# A minibinder at the active-site tryptophan of a TlpA reductase

A tryptophan lies just ahead of the paired cysteines in the target, a TlpA family protein disulfide reductase from Flavobacteriaceae. A 63-residue helical minibinder was modelled around this broad aromatic side chain, and a script edited it in steps, always working from the running best. Binding was never measured, and all structures and outcomes described here were computed predictions.

Target sequence: MIRFKKLLVYFFCPFLFIACKNGAGANAASVESSYKNLRTVDFKNLQPLLSKEDGQIYVVNFWATWCRPCVEELPYFEKLHEEERAQVTLVSLDLPKLKETHLVPFLDKRQILAPVLLLDDPNTNAWIPQVDKSWSGAIPATLIYKDNERVFYEKPFKTYEDLLNAVQKLKD

Starting binder: MDLMDDNLSPEDKKEMIRLFREFLKKLPGLDDLTDDTITEIIKKAHPFKGDPEAMAIIKKFEQ

Backbone model:
């Protein structure tokens, strides 16, 4: 008789475990919806992100899905973002017409959680020098800044440590 | 860069598109692009300066 009551109590208690297991499911489809709302911006609307003065370190990476060295370094920027070591933004130069068919699926497959913007501004000769006067327009390119202290990298980072070291130079 | 519009014969334009298609096929998810879409990507030649393979293709046609 006592074992029969214990089995009934255990049998009804697993329902609470199933509910607790599903309580973490809020991160499934709703987290992926952030790429559904990926913003397309022109340079005028990107420009405020390049000059914040709030004491935080910003990392702005210019990339595209067709840029092989850009794609190879994306995990380093994602790790920097996930570890909260800087305010990361990934600025894609992909064609706007490929946003839903190529860029969004690309980000989903790689589980990119860092903020992404699609830059659509055909006036490249005007906006490229406004990011940095030394920039040829080649990608990958990365702006790292804190307030008025800025460093611009027109190269891929070979390792996460190389990227992290570049960020840490600005923490002083 | 207007390589596709001003300086190339129709035959050279086709060959550049073919070479870029083979280059893009090596990248994840870029094996289904139309010729028109590849042409649009080529016209954004500034970003390709960071990829030696893409630049080698462009340089074949910059005579």
């Amino acid at each position: 008789m006592i074992r029969f009551k214990k089995l009934l109590v255990y049998f009804f208690c697993p329902f609470l475990f199933i509910a607790c297991k599903n309580g973490a499911g809020a991160n499934a489809a709703s987290v992926e919806s952030s790429y559904k709302n990926l913003r397309t911006v022109d340079f005028k609307n990107l420009q405020p992100l390049l000059s914040k003065e709030d004491g935080q370190i910003y990392v702005v990476n210019f990339w595209a899905t067709w840029c092989r060295p850009c794609v190879e370094e994306l995990p380093y920027f994602e790790k920097l973002h996930e570890e909260e070591r800087a305010q990361v933004t990934l600025v894609s130069l992909d064609l706007p017409k490929l946003k839903e068919t190529h860029l969004v699926p690309f980000l989903d497959k790689r589980q990119i959680l860092a903020p992404v913007l699609l830059l659509d501004d055909p006036n490249t000769n005007a906006w490229i020098p406004q990011v940095d006067k030394s920039w040829s327009g080649a990608i990958p390119a990365t702006l790292i800044y804190k307030d008025n202290e800025r460093v611009f990298y027109e190269k891929p980072f070979k390792t996460y440590e190389d990227l992290l070291n570049a960020v840490q130079k600005l923490k002083d | 860069m207007d390589l596709m519009d001003d300086n190339l014969s129709p035959e050279d334009k086709k060959e550049m598109i073919r070479l870029f298609r083979e280059f893009l096929k090596k990248l994840p998810g870029l094996d289904d692009l139309t010729d028109d879409t590849i042409t649009e990507i080529i016209k954004k030649a500034h970003p390709f300066k960071g990829d030696p393979e893409a630049m080698a293709i462009i340089k074949k046609f910059e005579q």

In the starting model, binder Leu24, Leu27, Leu30, Ile41, Pro47 and Phe48 surrounded target Trp66. The binder's second helix and the preceding loop covered a flanking patch of target Leu95, Lys97, Leu98 and His102, while binder Asp51 and Glu53 formed salt bridges with target Arg68.

## The flanks of the site

Step 1 combined D32H and E40T. Binder Asp32, in the loop, had hydrogen-bonded to target His102, and Glu40, in the second helix, had rested on target Leu95 while pairing with Lys97. The edited binder was predicted to bind far less avidly than the starting design. It could not be placed reliably on the target. Loss of the salt bridge was a plausible cause, although the two edits could not be separated.

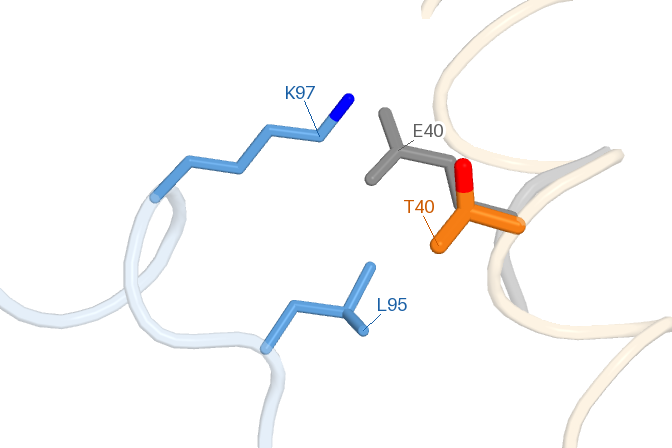
E40T beside target Leu95 and Lys97, with the old side chain in gray, the new one in orange and target residues in blue. In every panel, a dashed line is a polar contact in that particular model; the text follows the consensus of the predictions, so the two can differ.

Step 2 made P28Y at a loop proline that had only grazed target Arg110. Predicted binding went down against the running best, still the starting design. No dependable pose emerged, so the contacts offered no explanation, but the rigid proline may have helped to shape the loop.

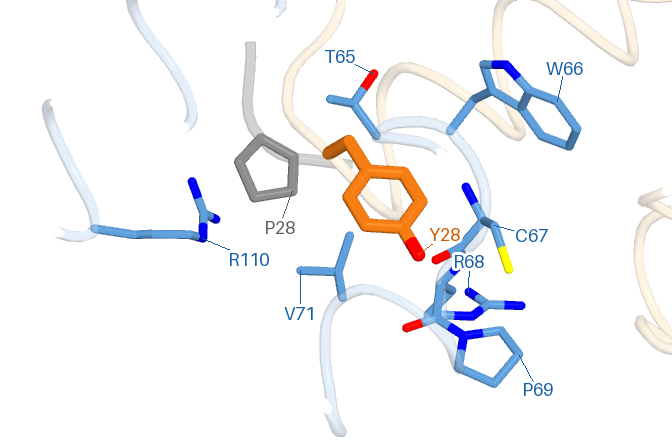
P28Y, laid onto the earlier pose, among target Thr65, Trp66, Arg68 and Arg110.

## The second helix and the surface around Ile139

Step 3 paired F48H with E62M. Binder Phe48, in the second helix, had leaned on target Trp66, whereas Glu62, near the chain's end, had no lasting contact. Against the running best, the pair was predicted to give a better binder, and both edits were carried forward.

Binder His48 lay among target Leu93, Trp127, Ile128 and Ile139, hydrogen-bonded to the backbone of Gly137, and made a main-chain hydrogen bond with that of Ile139. Binder Ala45 now met Trp66, while Pro47 left Trp66 and Ile139. Histidine can pack like an aromatic ring while satisfying a polar backbone group, which probably suited this surface. Met62 made no stable contact, but its contribution was not tested separately.

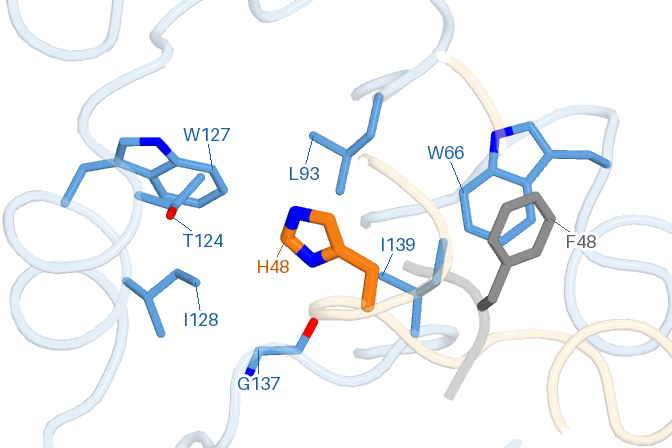
F48H, with the old binder laid onto the new pose, near target Trp66, Leu93, Trp127, Gly137 and Ile139.

Step 4 introduced T37A and H46Q in the second helix. Binder Thr37 had touched target Lys97 and Leu98 and hydrogen-bonded to the lysine, while His46 by then had no regular partner. The prediction pointed to a gain in affinity over the running best, and both edits were kept. Ala37 retained only the Leu98 contact, Gln46 remained free, and binder Lys44 gained contact with target Trp66. The threonine's hydrogen bond thus appeared dispensable, though neither edit could be credited alone.

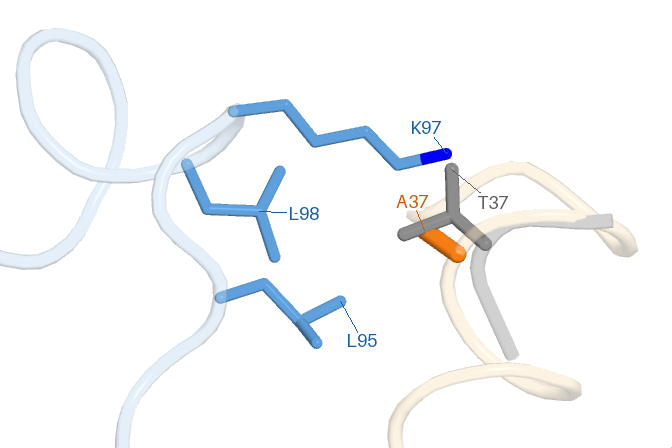
T37A beside target Leu95, Lys97 and Leu98.

Step 5 made P47L in the same helix, where the proline had been brushing target Ser136, Gly137 and Ala138. Relative to the running best, the edit made a better predicted binder and was retained. Leu47 reached target Thr124, while binder His48 lost contact with Ile128. Leucine probably helped through its longer nonpolar reach, its better fit to helical geometry, or both.

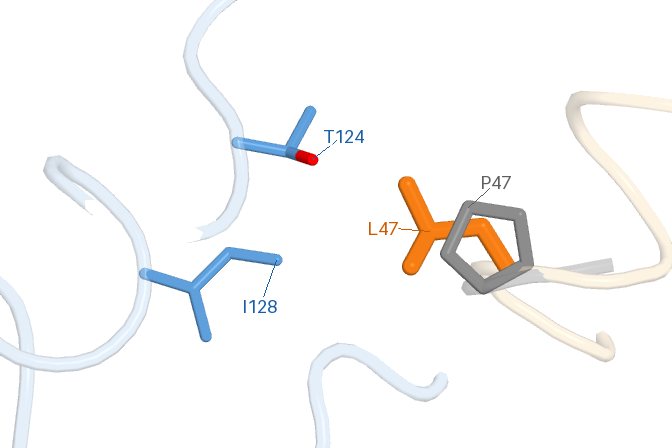
P47L beside target Thr124 and Ile128.

## Around Trp66 and Lys97

Step 6 combined K26L and L27N where the first helix runs into the loop. Binder Lys26 had skimmed target Arg68, and Leu27 had lain against both Trp66 and Arg68. This binder was expected to bind far less avidly than the running best. Its pose shifted, neither new residue held a contact, and binder Asp51 lost its salt bridge to Arg68. A polar asparagine may have been a poor cover for the tryptophan, though K26L could also have contributed.

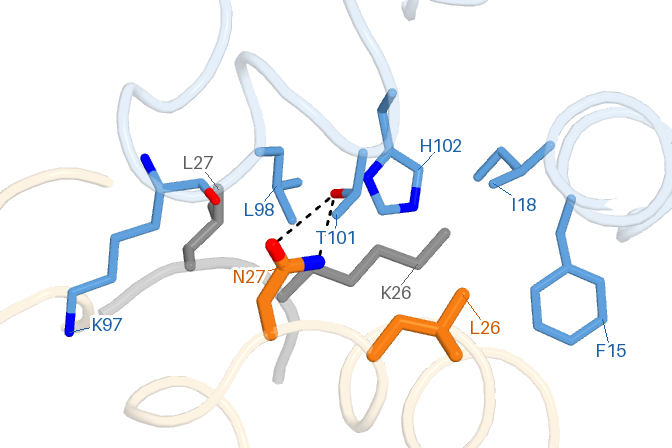
L27N and K26L, with the old binder laid onto the new pose, shown with target Phe15, Ile18, Lys97, Leu98 and His102.

Step 7 made E40R alone, replacing the glutamate that touched target Leu95 and paired with Lys97. Computed binding fell steeply against the running best, and no credible pose remained. The edit would have set one positive charge beside another, which supported the inference from step 1 that the acidic group mattered.

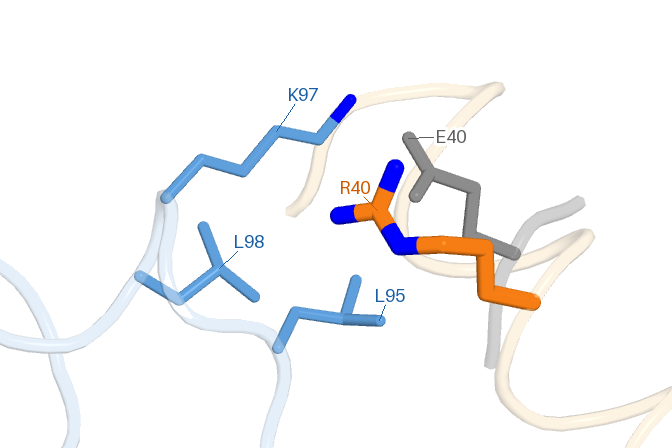
E40R, laid onto the earlier pose, near target Leu95, Lys97 and Leu98.

Step 8 joined F23N to E40A. Binder Phe23, in the first helix, had made only glancing contact with target Trp66 and Arg68, and Glu40 still held its salt bridge. The pair was predicted to leave a much poorer binder than the running best. The complex could not be modelled with confidence. Alanine again removed the partner of Lys97, while losing the phenylalanine might have weakened the binder's own fold.

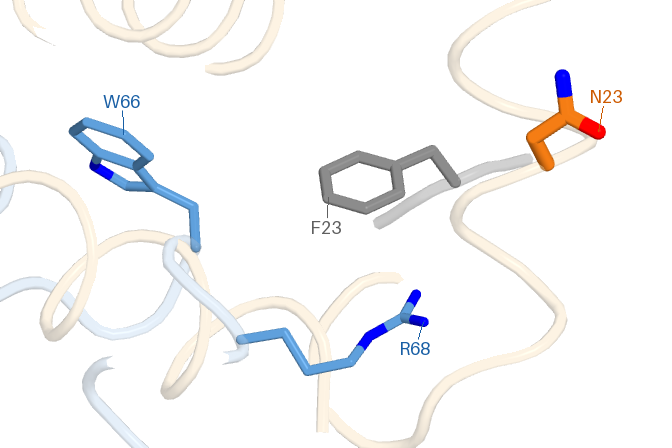
F23N, laid onto the earlier pose, near target Trp66 and Arg68.

Step 9 introduced L24G and A45L, in the first and second helices, at residues that had both touched target Trp66. The prediction signalled a large loss of affinity, with no trustworthy placement of the binder. Glycine would have stripped packing from the ring and leucine might have crowded it, so either edit could have been responsible.

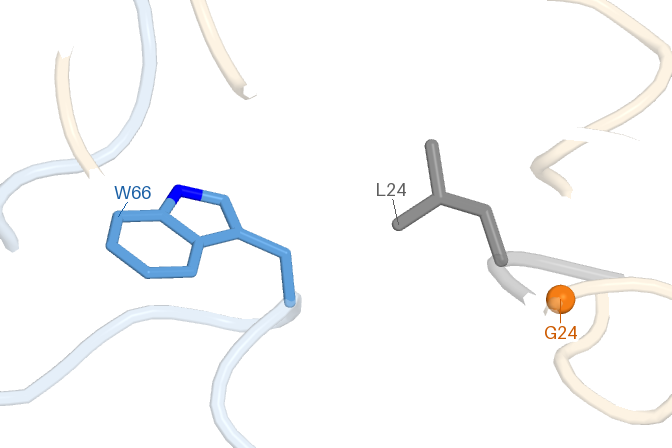
L24G, laid onto the earlier pose, beside target Trp66.

## The binder's loop and the adjoining helix

Step 10 made D31T at a loop residue whose backbone had hydrogen-bonded to target His102. Relative to the running best, this made a far poorer binder in the prediction, and its pose was uncertain. A backbone contact did not readily explain such dependence on the side chain, although aspartate may have stabilised a turn that branched threonine disfavored.

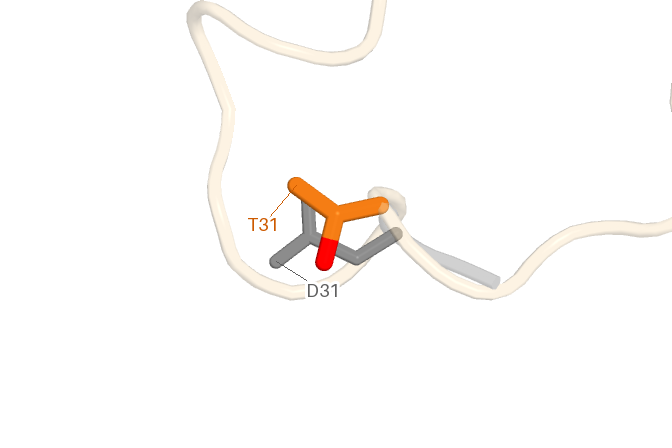
D31T, laid onto the earlier pose, with no target residue near enough to be drawn.

Step 11 made K44F in the second helix. The lysine had stretched along target Trp66 and Leu95 and hydrogen-bonded to the backbone of Leu93. The variant was expected to bind much less avidly than the running best, and it had no reliable pose. Lysine offers a flexible hydrocarbon stem with a polar tip, a combination that a rigid phenyl ring presumably could not replace.

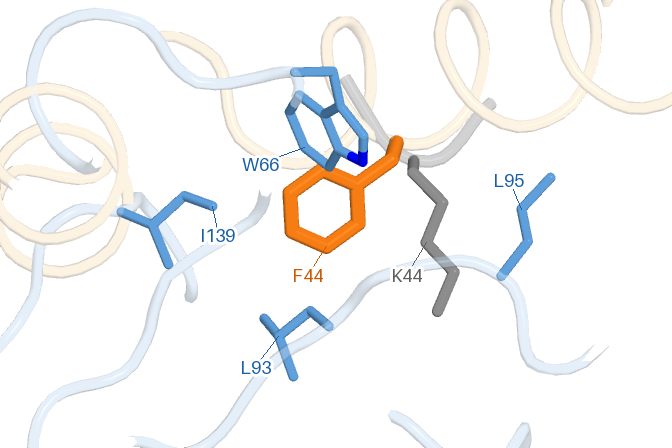
K44F, laid onto the earlier pose, among target Trp66, Leu93, Leu95 and Ile139.

Step 12 paired A45G with K49L. Binder Ala45 had touched target Trp66, and Lys49, just beyond the second helix, had touched Ala138. Predicted binding dropped sharply against the running best. Leu49 kept its contact, but Gly45 no longer held the tryptophan, and binder Asp31 and Lys44 lost their hydrogen bonds. New contacts from binder Asp32 to His102 and Leu47 to Trp66 did not compensate. The missing methyl group and a more flexible helix were likely causes, though A45G was not isolated.

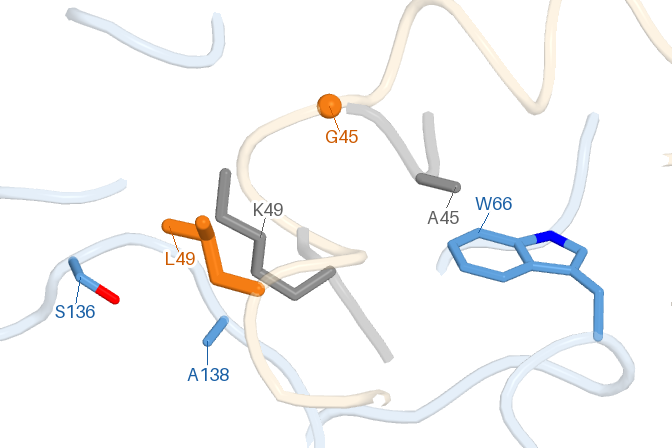
K49L and A45G near target Trp66, Ser136 and Ala138.

Step 13 placed P28Q and L30Q in the loop. Binder Pro28 had by then settled against target Arg110, and Leu30 against Thr65 and Trp66. The edits were predicted to leave a poorer binder than the running best. Gln28 hydrogen-bonded to the backbone of Thr65, Gln30 moved to target His102, and binder Asp51 lost its salt bridge. The new contacts apparently failed to make up for those surrendered, including the leucine's cover of Trp66.

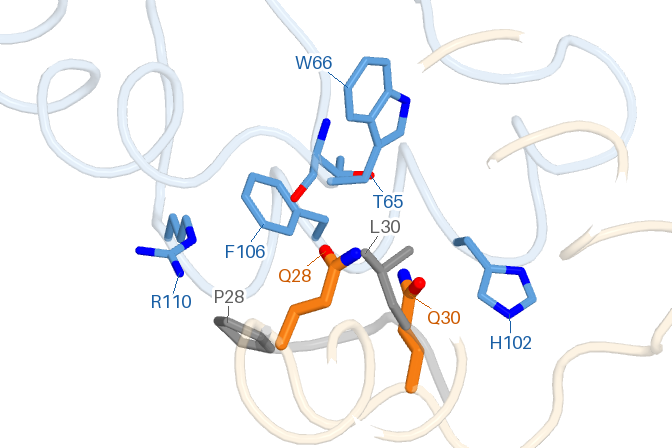
L30Q and P28Q among target Thr65, Trp66, His102, Phe106 and Arg110.

Step 14 made L33M at a loop leucine that had nestled against target Leu98 and His102. The prediction flagged a large loss of affinity. Met33 merely brushed target Leu95, binder Asp31 lost its bond to His102, and binder His48 lost contact with Trp127. Since both side chains are hydrophobic, leucine's branched shape seemed to matter for seating the loop.

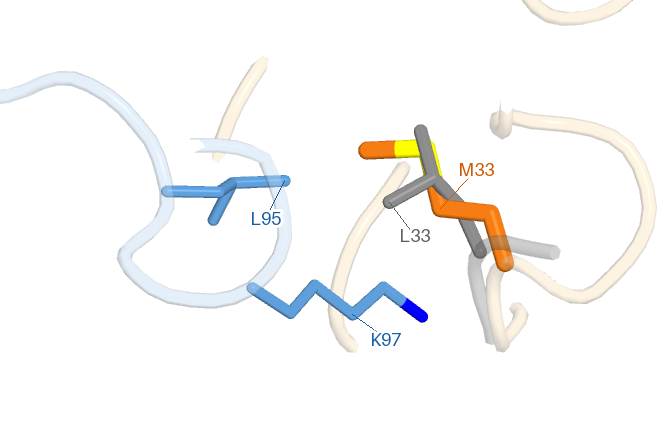
L33M, with the old binder laid onto the new pose, near target Leu95 and Lys97.

Step 15 combined A37D with L47P, at helical residues that had touched target Leu98 and Thr124, respectively. Relative to the running best, the pair made a much poorer modelled binder. Asp37 kept the Leu98 contact and gained a salt bridge to target Lys97, whereas Pro47 only grazed Gly137 and Ala138. Reversing step 5 probably explained part of the loss, and the cost of drawing aspartate out of water may have added to it.

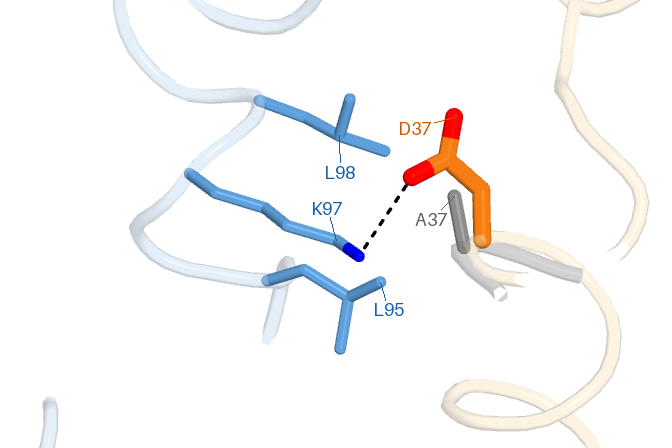
A37D beside target Leu95, Lys97 and Leu98.

Step 16 introduced P28L and A45V, replacing the loop proline against target Arg110 and the helical alanine against Trp66. This binder was predicted to bind far less avidly than the running best, and no convincing pose was found. The result fitted a need for proline at binder position 28 or for a snug methyl group at 45, without distinguishing between them.

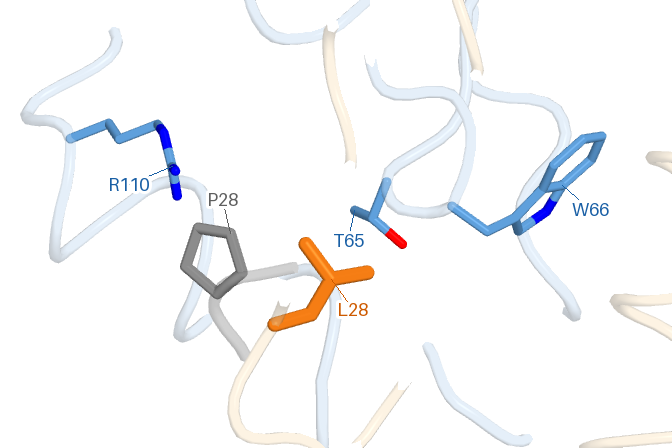
P28L, laid onto the earlier pose, near target Thr65, Trp66 and Arg110.

Step 17 paired I41V with K49Q. Binder Ile41, in the second helix, had spanned target Trp66 and Leu95, and Lys49 had rested on Ala138. Predicted binding was roughly flat against the running best, and the edits were not adopted. Both new residues preserved those contacts, suggesting some tolerance for slightly shorter side chains.

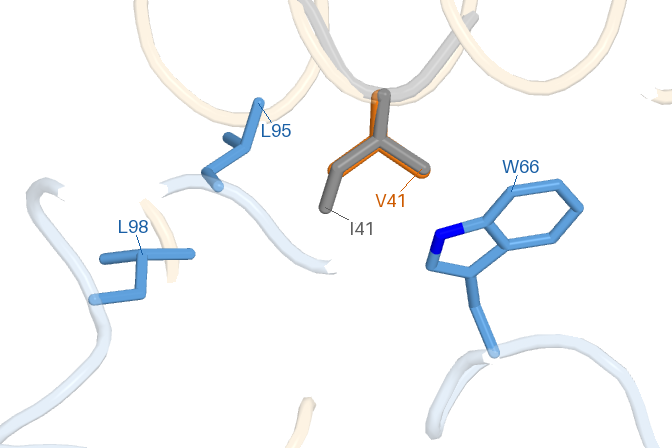
I41V beside target Trp66, Leu95 and Leu98.

## The interface as a whole

The best design overall arose at step 5 and carried T37A, H46Q, P47L, F48H and E62M. It was predicted to bind far better than the starting design, through a confidently modelled interface.

Final binder: MDLMDDNLSPEDKKEMIRLFREFLKKLPGLDDLTDDAITEIIKKAQLHKGDPEAMAIIKKFMQ

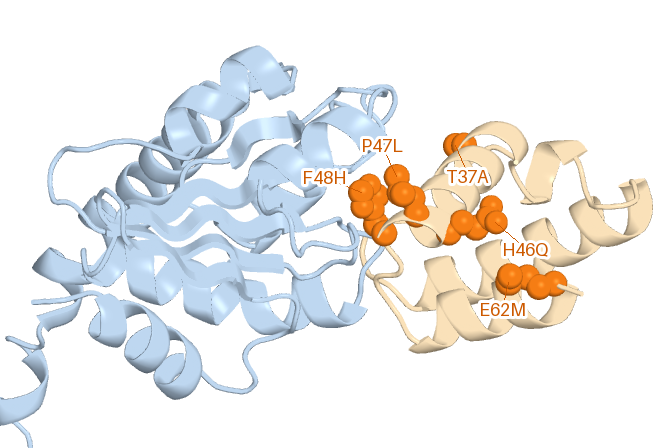
The final complex, with the target in pale blue, the binder in pale orange and side chains that differ from the start as orange spheres.

The predictions favored a close hydrophobic collar around target Trp66, formed by binder Leu24, Leu27, Leu30, Ile41 and Ala45, with Lys44 adding both packing and a hydrogen bond. On one flank they favored binder Glu40 opposite target Lys97, with a branched Leu33 and probably a small Ala37 against Leu98. Further along the helix, they favored leucine at 47 against target Thr124 and, probably, histidine at 48 to engage the backbone at Gly137 and Ile139. Binder Asp51 and Glu53 complemented target Arg68, although neither was varied.

Single edits argued against reversing the charge at binder position 40, placing an aromatic ring at 28 or 44, or substituting threonine at 31 or methionine at 33. Paired edits argued, less directly, against polar residues or glycine in the collar and against any size other than alanine's at 45. Positions 41 and 49 accepted modest changes together, but the predictions gave no support to trading the packing around Trp66 for new polar contacts.